Target: Uracil-DNA glycosylase-like domain-containing protein from the Patescibacteria group

Target sequence: MNTKLKKLENLNKLLKPPKELGGRFLPEGFRGQFDFIFIAEMPSMNEPKTLSKYKNFNFGVTARDRFFQEMLIKYGVAGSYVTDIVKQRDIPKKPAREEIKKWLPFLLKEVEIIQPKAIIVLGRRTYDASFKPFVEPFIPKNIKMDYVFHYSQQGAKTNTEVEQRFSEVIRKIRNSE

Starting minibinder: MARERDPRPGPAARRLLLELLEVARREGTERALEAFSIVFDAVRSGRLTPDQERRLRVILGDKADEVIARLR

Predicted starting complex, target first:
């Protein structure tokens, strides 16, 4: 989808992403799979230092980050658009409500361009505390929404539990067509 | 079973937020983010306070009157 890809690139240029990404203005790993959007809370502080205050999504470098990439492949959703509610990385791990409000138009534009069948939030707390109060009221009703457990070390869940919910959520969305 | 109310902002409110992205192109992302927060609060509360109006006029300049009118 050249038109959708170009619109997403133009949108992401507003973030002035790090030049270390080779001038690509798309989230890492995106390969034109438009059926799903995966939404995390904010950029990881564990990523390589960049000159930009704002950035699009990058996969981290830990074993759990590789596990997430493996789940995307295993369950047939690799190449999906992965993004963050807050595009700013120089803030505390939990974004304040003001930061979420500031970034809403960017996220809504990502959703408008992609027109996904479903949005999957990474982390129950992010879903309950950030997505549902501030984002969900503005999402078109025809888009299915759910969460999976966050794959990071900060979750209390085992990899087996994370994968089981991931598989269940993907299956339920596909079966509800 | 309990019935959930789902008061979503109307299409006009979503459209206004999407249109504010042009502020980022013209004024830079930093100034646009401040406007986004003010408009979000006004849309959700249904009110635009005098302080919010003043702040929007500083950020949006000539375009403030249109945005303010759509928030009323």
């Amino acid at each position: 989808m050249n038109t959708k890809l170009k619109k997403l690139e133009n949108l992401n240029k507003l973030l002035k992403p790090p030049k270390e990404l080779g001038g690509r203005f798309l989230p890492e790993g995106f390969r034109g799979q438009f059926d799903f959007i995966f939404i995390a809370e904010m950029p990881s502080m564990n990523e390589p230092k960049t000159l930009s205050k704002y950035k699009n999504f990058n996969f981290g470098v830990t074993a759990r980050d590789r596990f997430f990439q493996e789940m995307l492949i295993k369950y047939g959703v690799a190449g999906s658009y992965v993004t963050d509610i807050v595009k700013q990385r120089d803030i505390p791990k939990k974004p304040a409500r003001e930061e979420i409000k500031k970034w809403l138009p960017f996220l809504l534009k990502e959703v408008e361009i992609i027109q996904p069948k479903a949005i999957i939030v990474l982390g129950r707390r992010t879903y309950d505390a950030s997505f549902k109060p501030f984002v969900e009221p503005f999402i078109p009703k025809n888009i299915k929404m759910d969460y999976v457990f966050h794959y990071s070390q900060q979750g209390a869940k085992t990899n087996t539990e994370v994968e089981q919910r991931f598989s269940e959520v993907i299956r339920k969305i596909r079966n509800s067509e | 079973m309990a019935r959930e109310r789902d008061p979503r902002p109307g299409p006009a409110a979503r459209r206004l937020l999407l249109e504010l992205l042009e502020v980022a192109r013209r004024e830079g992302t930093e100034r646009a983010l401040e406007a986004f927060s003010i408009v979000f609060d006004a849309v959700r509360s249904g009110r635009l306070t005098p302080d919010q109006e003043r702040r929007l006029r500083v950020i949006l300049g000539d375009k403030a009157d249109e945005v303010i009118a759509r928030l009323r």

All structures and effects described here are model predictions, and none has been tested by experiment.

## Step 1: Position 15

What does R15->G do in the binder's first helix?

Prediction: Predicted affinity is much lower, so the starting design remains the reference. The model finds no reliable binding pose. R15 has no steady target contact, so lost contacts do not explain this; flexible glycine may destabilize the helix.

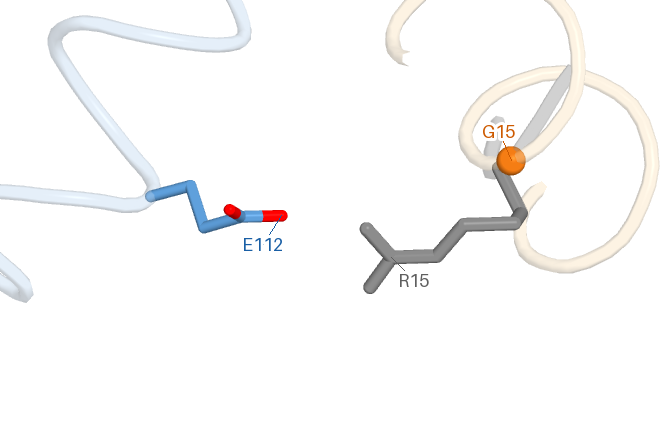
R15->G near target E112, with old side chains gray, new ones orange and target residues blue. These views use one predicted model apiece and draw its polar contacts as dashes; a bond that most other predictions lack is treated as absent in the text.

## Step 2: Position 18

How does L18->I fare in the same helix?

Prediction: Predicted affinity is higher, and this variant becomes the reference. Leucine packs against target L108 and K109; isoleucine keeps both and adds E112. Its different branching probably fits better against the leucine and the carbon stems of the charged residues.

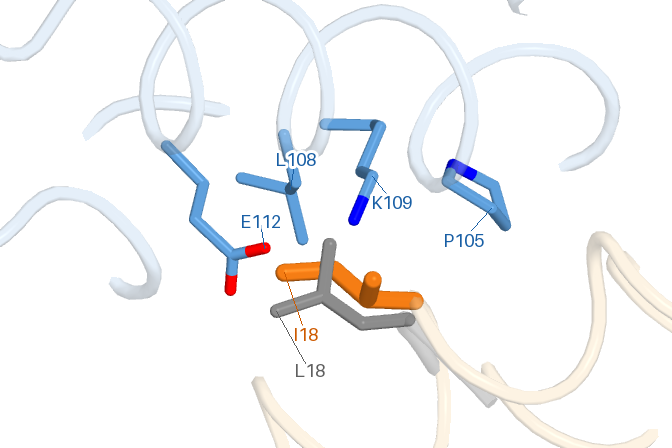
L18->I with target P105, L108, K109 and E112.

## Step 3: Positions 6 and 37

What follows from D6->F/S37->A?

Prediction: The pair gives higher predicted affinity and is carried forward. Binder loop position 6 has no steady target contact before or after, and position 37 still only grazes target K101 and K102. Binder A13 gains packing against target F138. Alanine may steady the second helix, but neither change can be credited alone.

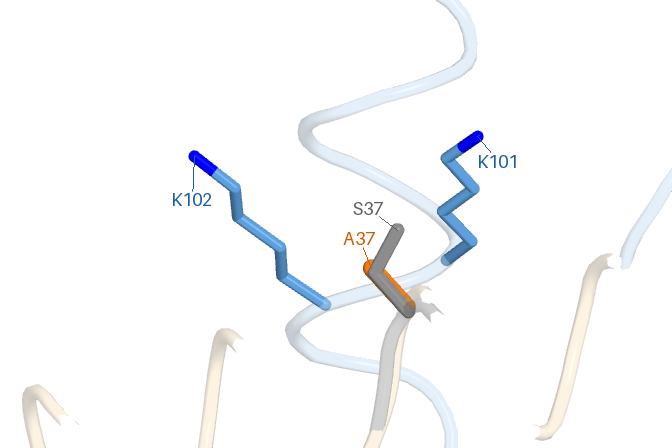
S37->A beside target K101 and K102.

## Step 4: Positions 18 and 41

What happens with I18->R/D41->R?

Prediction: Predicted affinity is far lower, with no dependable pose, and the reference stays. Binder I18 packs beside target K109, while D41 forms a salt bridge with target K101. Both arginines would put positive charge near a lysine, so repulsion is plausible at either site.

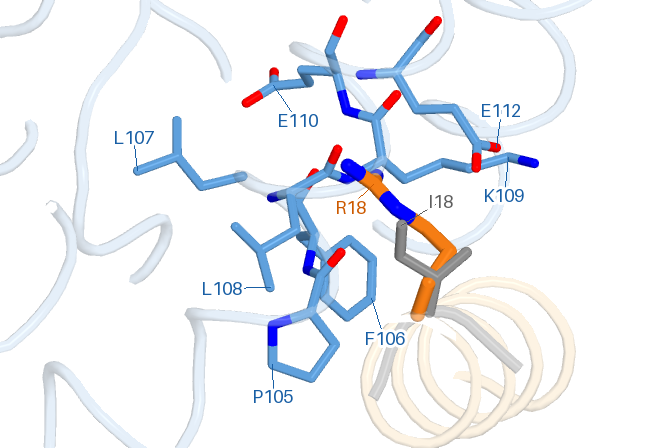
I18->R amid target L108, K109 and E112.

## Step 5: Positions 36 and 37

How does the second helix respond to F36->T/A37->Y?

Prediction: The variant is set aside with much lower predicted affinity and no convincing pose. Binder F36 lies against target K102, P105 and F106, a surface threonine is probably too small to cover. Tyrosine may also crowd target K101 and K102, which A37 just brushes.

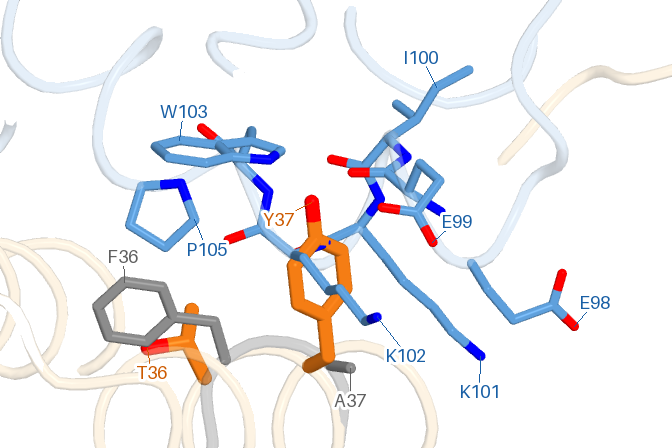
F36->T/A37->Y near target K101, K102 and P105.

## Step 6: Positions 13 and 18

What is the effect of A13->M/I18->S?

Prediction: Predicted affinity is much lower, and the reference holds. M13 still packs against target F138, but S18 only skims target K109, giving up isoleucine's contacts with L108 and E112. The pose shifts: binder R14 loses target F138 and P140, and binder L17 loses F138. New links from binder E4 and R5 to target R97 and K132, respectively, evidently do not compensate.

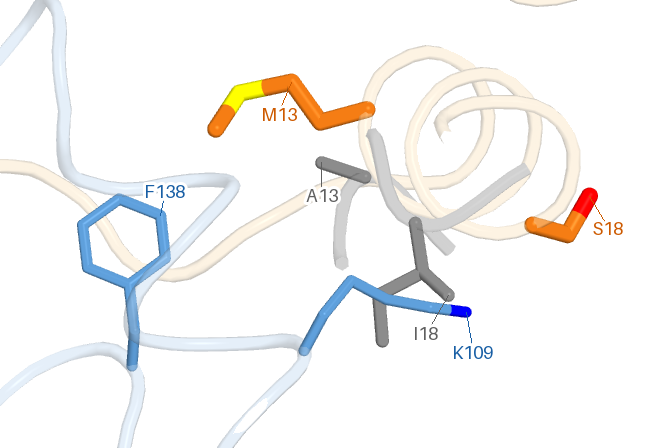
I18->S/A13->M with target K109 and F138.

## Step 7: Positions 14 and 37

Where does R14->F/A37->Q lead?

Prediction: It leads to far lower predicted affinity and no trustworthy pose, so it is dropped. Binder R14 hydrogen-bonds to the backbone of target F138 and rests against P140. A phenylalanine side chain cannot supply such a bond, and glutamine may be too large at 37.

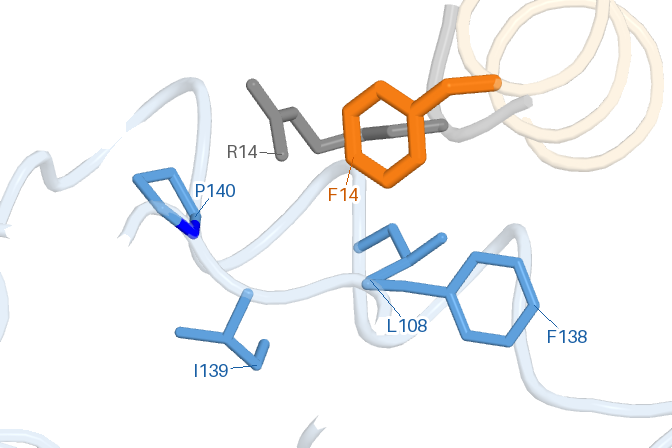
R14->F beside target F138, I139 and P140.

## Step 8: Positions 14 and 18

What about R14->E/I18->L?

Prediction: Predicted affinity is much lower, the pose is unresolved, and the reference stands. Leucine at 18 supports a pose in the starting design, so suspicion falls mainly on glutamate. It reverses R14's charge and cannot donate a hydrogen bond to the backbone of target F138.

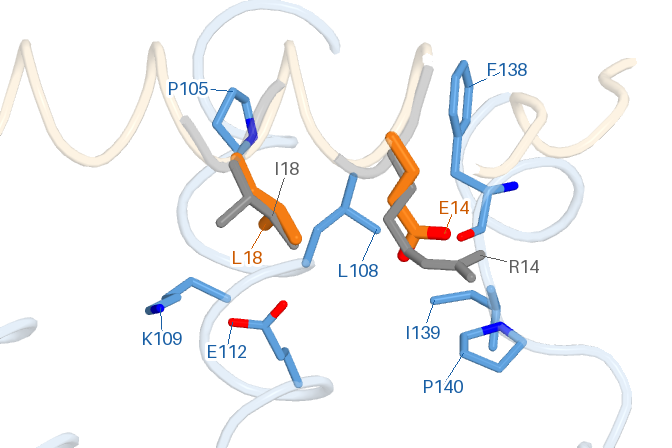
I18->L/R14->E near target L108, E112, F138 and P140.

## Step 9: Positions 30, 33 and 37

How does E30->P/L33->Q/A37->S turn out?

Prediction: With far lower predicted affinity and no reliable pose, it is not kept. Binder E30 pairs with target K53, and L33 packs against target Y54, K102 and W103. Proline removes the salt bridge and may distort the helix, though the three changes are not separated.

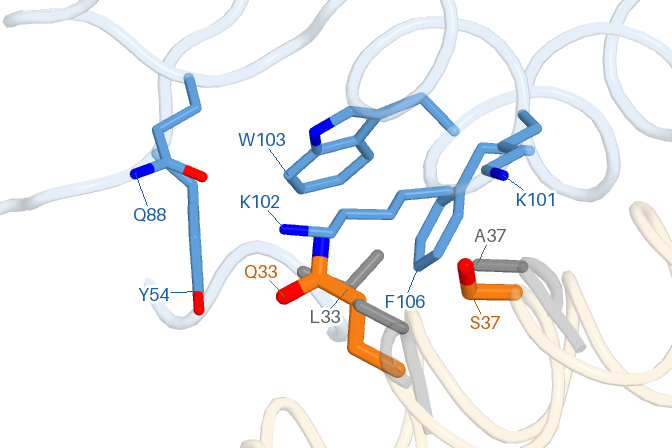
L33->Q/A37->S near target Y54, K101, K102 and W103.

## Step 10: Positions 17 and 30

What does L17->M/E30->Y bring?

Prediction: Predicted affinity is again much lower, no pose is credible, and the reference remains. Binder L17 sits against target P105, L108 and F138, where flexible methionine may fit less snugly. Tyrosine at 30 cannot keep the salt bridge to target K53. Either change could be responsible.

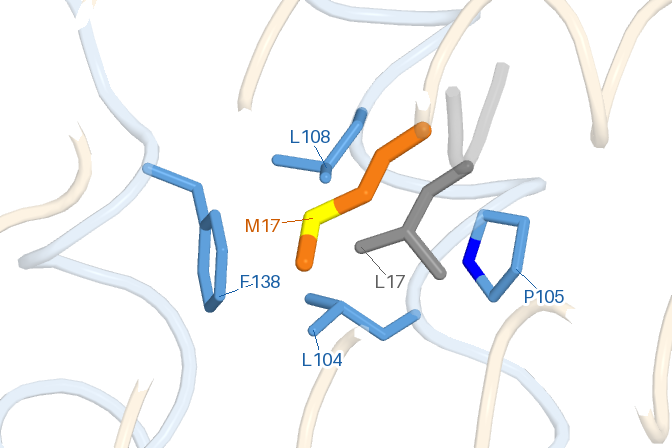
L17->M with target P105, L108 and F138.

## Step 11: Positions 15 and 40

What comes of R15->H/F40->Y?

Prediction: The pair is discarded, its predicted affinity far lower and its pose uncertain. In the current reference, R15 forms a salt bridge with target E112, which shorter, mostly neutral histidine is unlikely to keep. Binder F40 nestles among target K101, L104, F134 and F138, where a hydroxyl could be costly to bury.

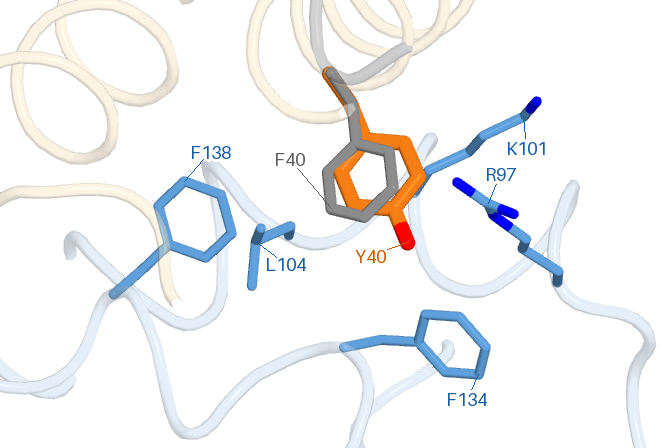
F40->Y among target K101, L104, F134 and F138.

## Step 12: Positions 15, 33 and 44

How does R15->A/L33->F/R44->K compare with the reference?

Prediction: Predicted affinity is about the same, so the reference is retained. A15 loses the bridge to target E112, and K44 loses the hydrogen bond to target P133's backbone. F33 keeps leucine's contacts, while binder E30 gains packing on target Y54 and binder D41 a salt bridge with target R97. Gains may offset losses, but neither arginine appears indispensable.

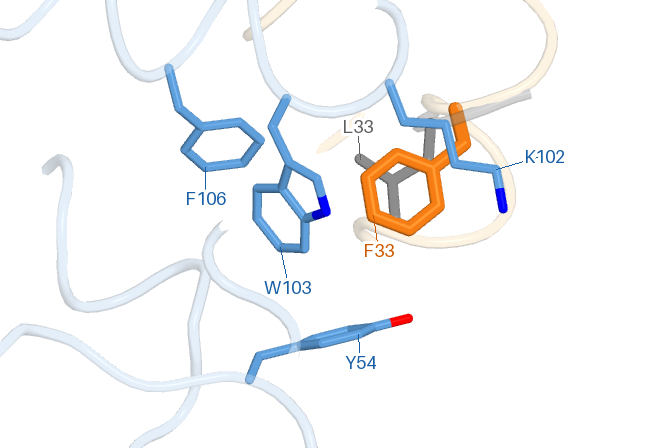
L33->F with target Y54, K102 and W103.

## Step 13: Positions 24, 29 and 33

What results from A24->V/T29->I/L33->Q?

Prediction: Predicted affinity is higher, making this the new reference. Where A24 merely grazes target L14, valine packs against L14 and F106. I29 gives up threonine's hydrogen bond to the target L14 backbone but keeps target Y54, W103 and F106. Q33 loses target Y54, retains K102 and W103, and hydrogen-bonds to the K102 backbone. Fuller nonpolar packing and the new bond may both contribute.

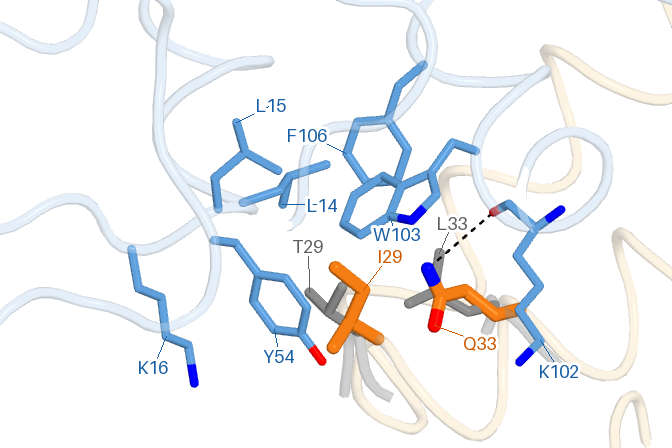
T29->I/L33->Q near target Y54, K102, W103 and F106.

## Step 14: Position 33

What does Q33->D do by itself?

Prediction: Predicted affinity is much lower, and glutamine stays. Aspartate forms a salt bridge with target K102 but loses the backbone hydrogen bond and the contact with target W103. Binder V24 and F36 also lose target F106. Since leucine, phenylalanine and glutamine all reach W103, aspartate seems too short or too charged here.

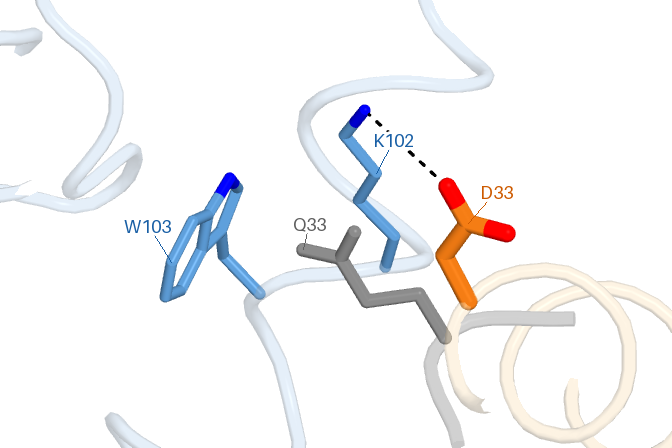
Q33->D beside target K102 and W103.

## Step 15: Positions 18 and 29

What happens under I18->L/I29->K?

Prediction: The reference is kept, as predicted affinity is far lower and no dependable pose emerges. Leucine at 18 undoes step 2, but lysine is the likelier main cause: it would place a charge where I29 meets the rings of target Y54, W103 and F106.

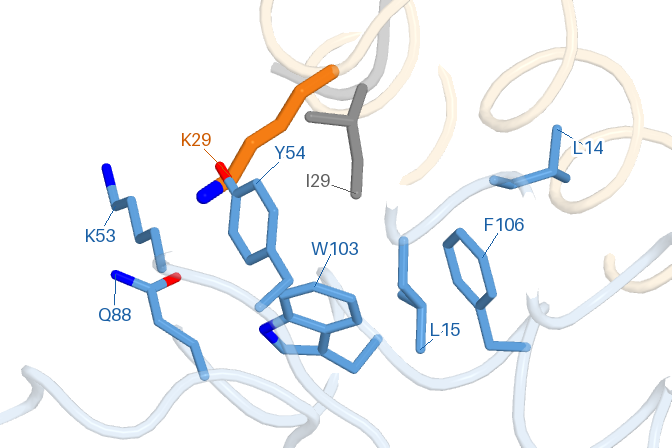
I29->K near target Y54, W103 and F106.

## Step 16: Position 44

What is the effect of reversing a charge with R44->E?

Prediction: Predicted affinity is essentially unchanged, and the change is not adopted. Arginine hydrogen-bonds to the backbone of target P133 and packs against F134; glutamate trades these for a salt bridge with target R97. The two arrangements appear comparable.

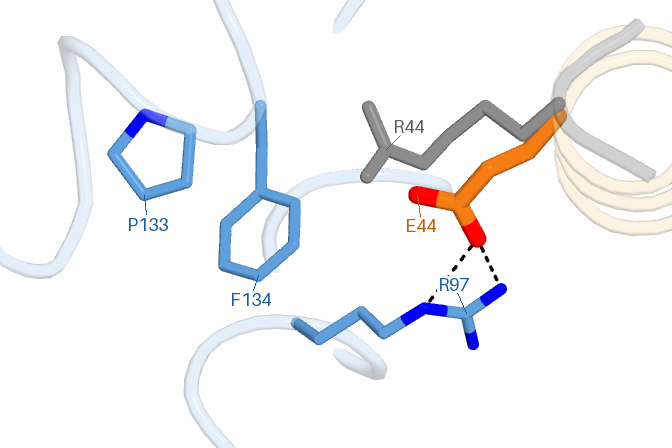
R44->E with target R97, P133 and F134.

## Step 17: Positions 29 and 37

How does I29->T/A37->S fare?

Prediction: Little changes in predicted affinity, and the reference stays. T29 keeps target Y54 but loses W103 and F106, and binder V24 also loses F106. Serine packs against target K101 as alanine does. The contacts do not explain why these losses cost so little.

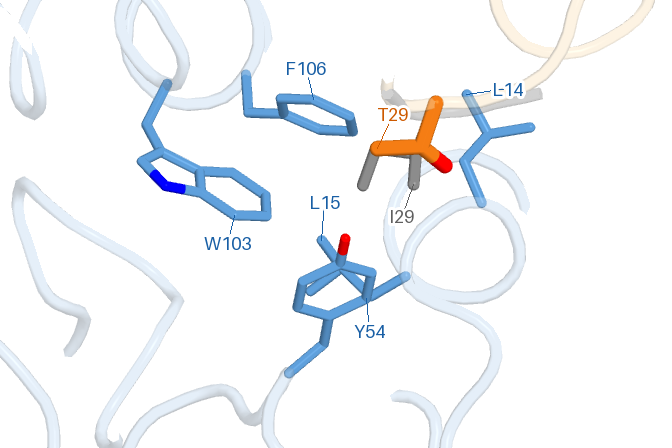
I29->T near target Y54, W103 and F106.

## What the target wants

The best design is the one from step 13, carrying D6->F/L18->I/A24->V/T29->I/L33->Q/S37->A. Its predicted affinity is much higher than the starting design's, and its interface is modelled with confidence.

Final sequence: MARERFPRPGPAARRLLIELLEVVRREGIERAQEAFAIVFDAVRSGRLTPDQERRLRVILGDKADEVIARLR

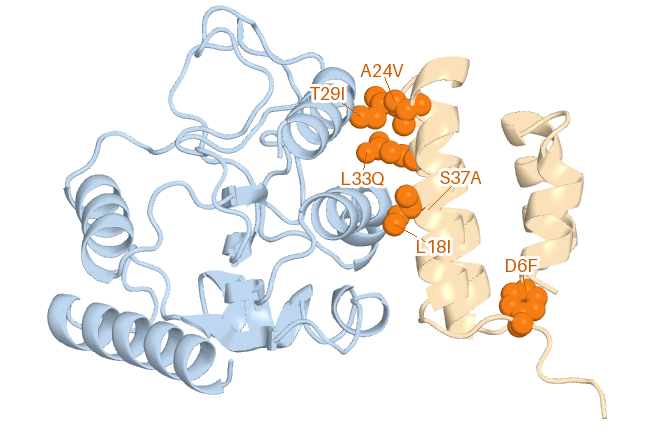
The final complex, with the target pale blue, the binder pale orange and side chains that differ from the start as orange spheres.

The predictions favor two helices covering a largely nonpolar patch around target P105, F106, L108 and F138. Binder L17, I18, L21, V24, F36 and F40 supply hydrophobic packing, with P9, A13 and V43 adding cover over target F138. Isoleucine is preferred to leucine at 18.

Elsewhere on the binder, the predictions favor isoleucine or threonine at 29, a side chain at 33 that reaches target W103, and alanine or serine at 37. They also favor keeping R14 for the target F138 backbone, and E30 and D41 for target K53 and K101, although these three are only changed alongside other positions. Position 44 accepts either charge.

The clearest things to avoid are glycine at 15 and aspartate at 33. Combined changes also argue, less directly, against serine or arginine at 18, lysine at 29, threonine at 36, large residues at 37 and tyrosine at 40.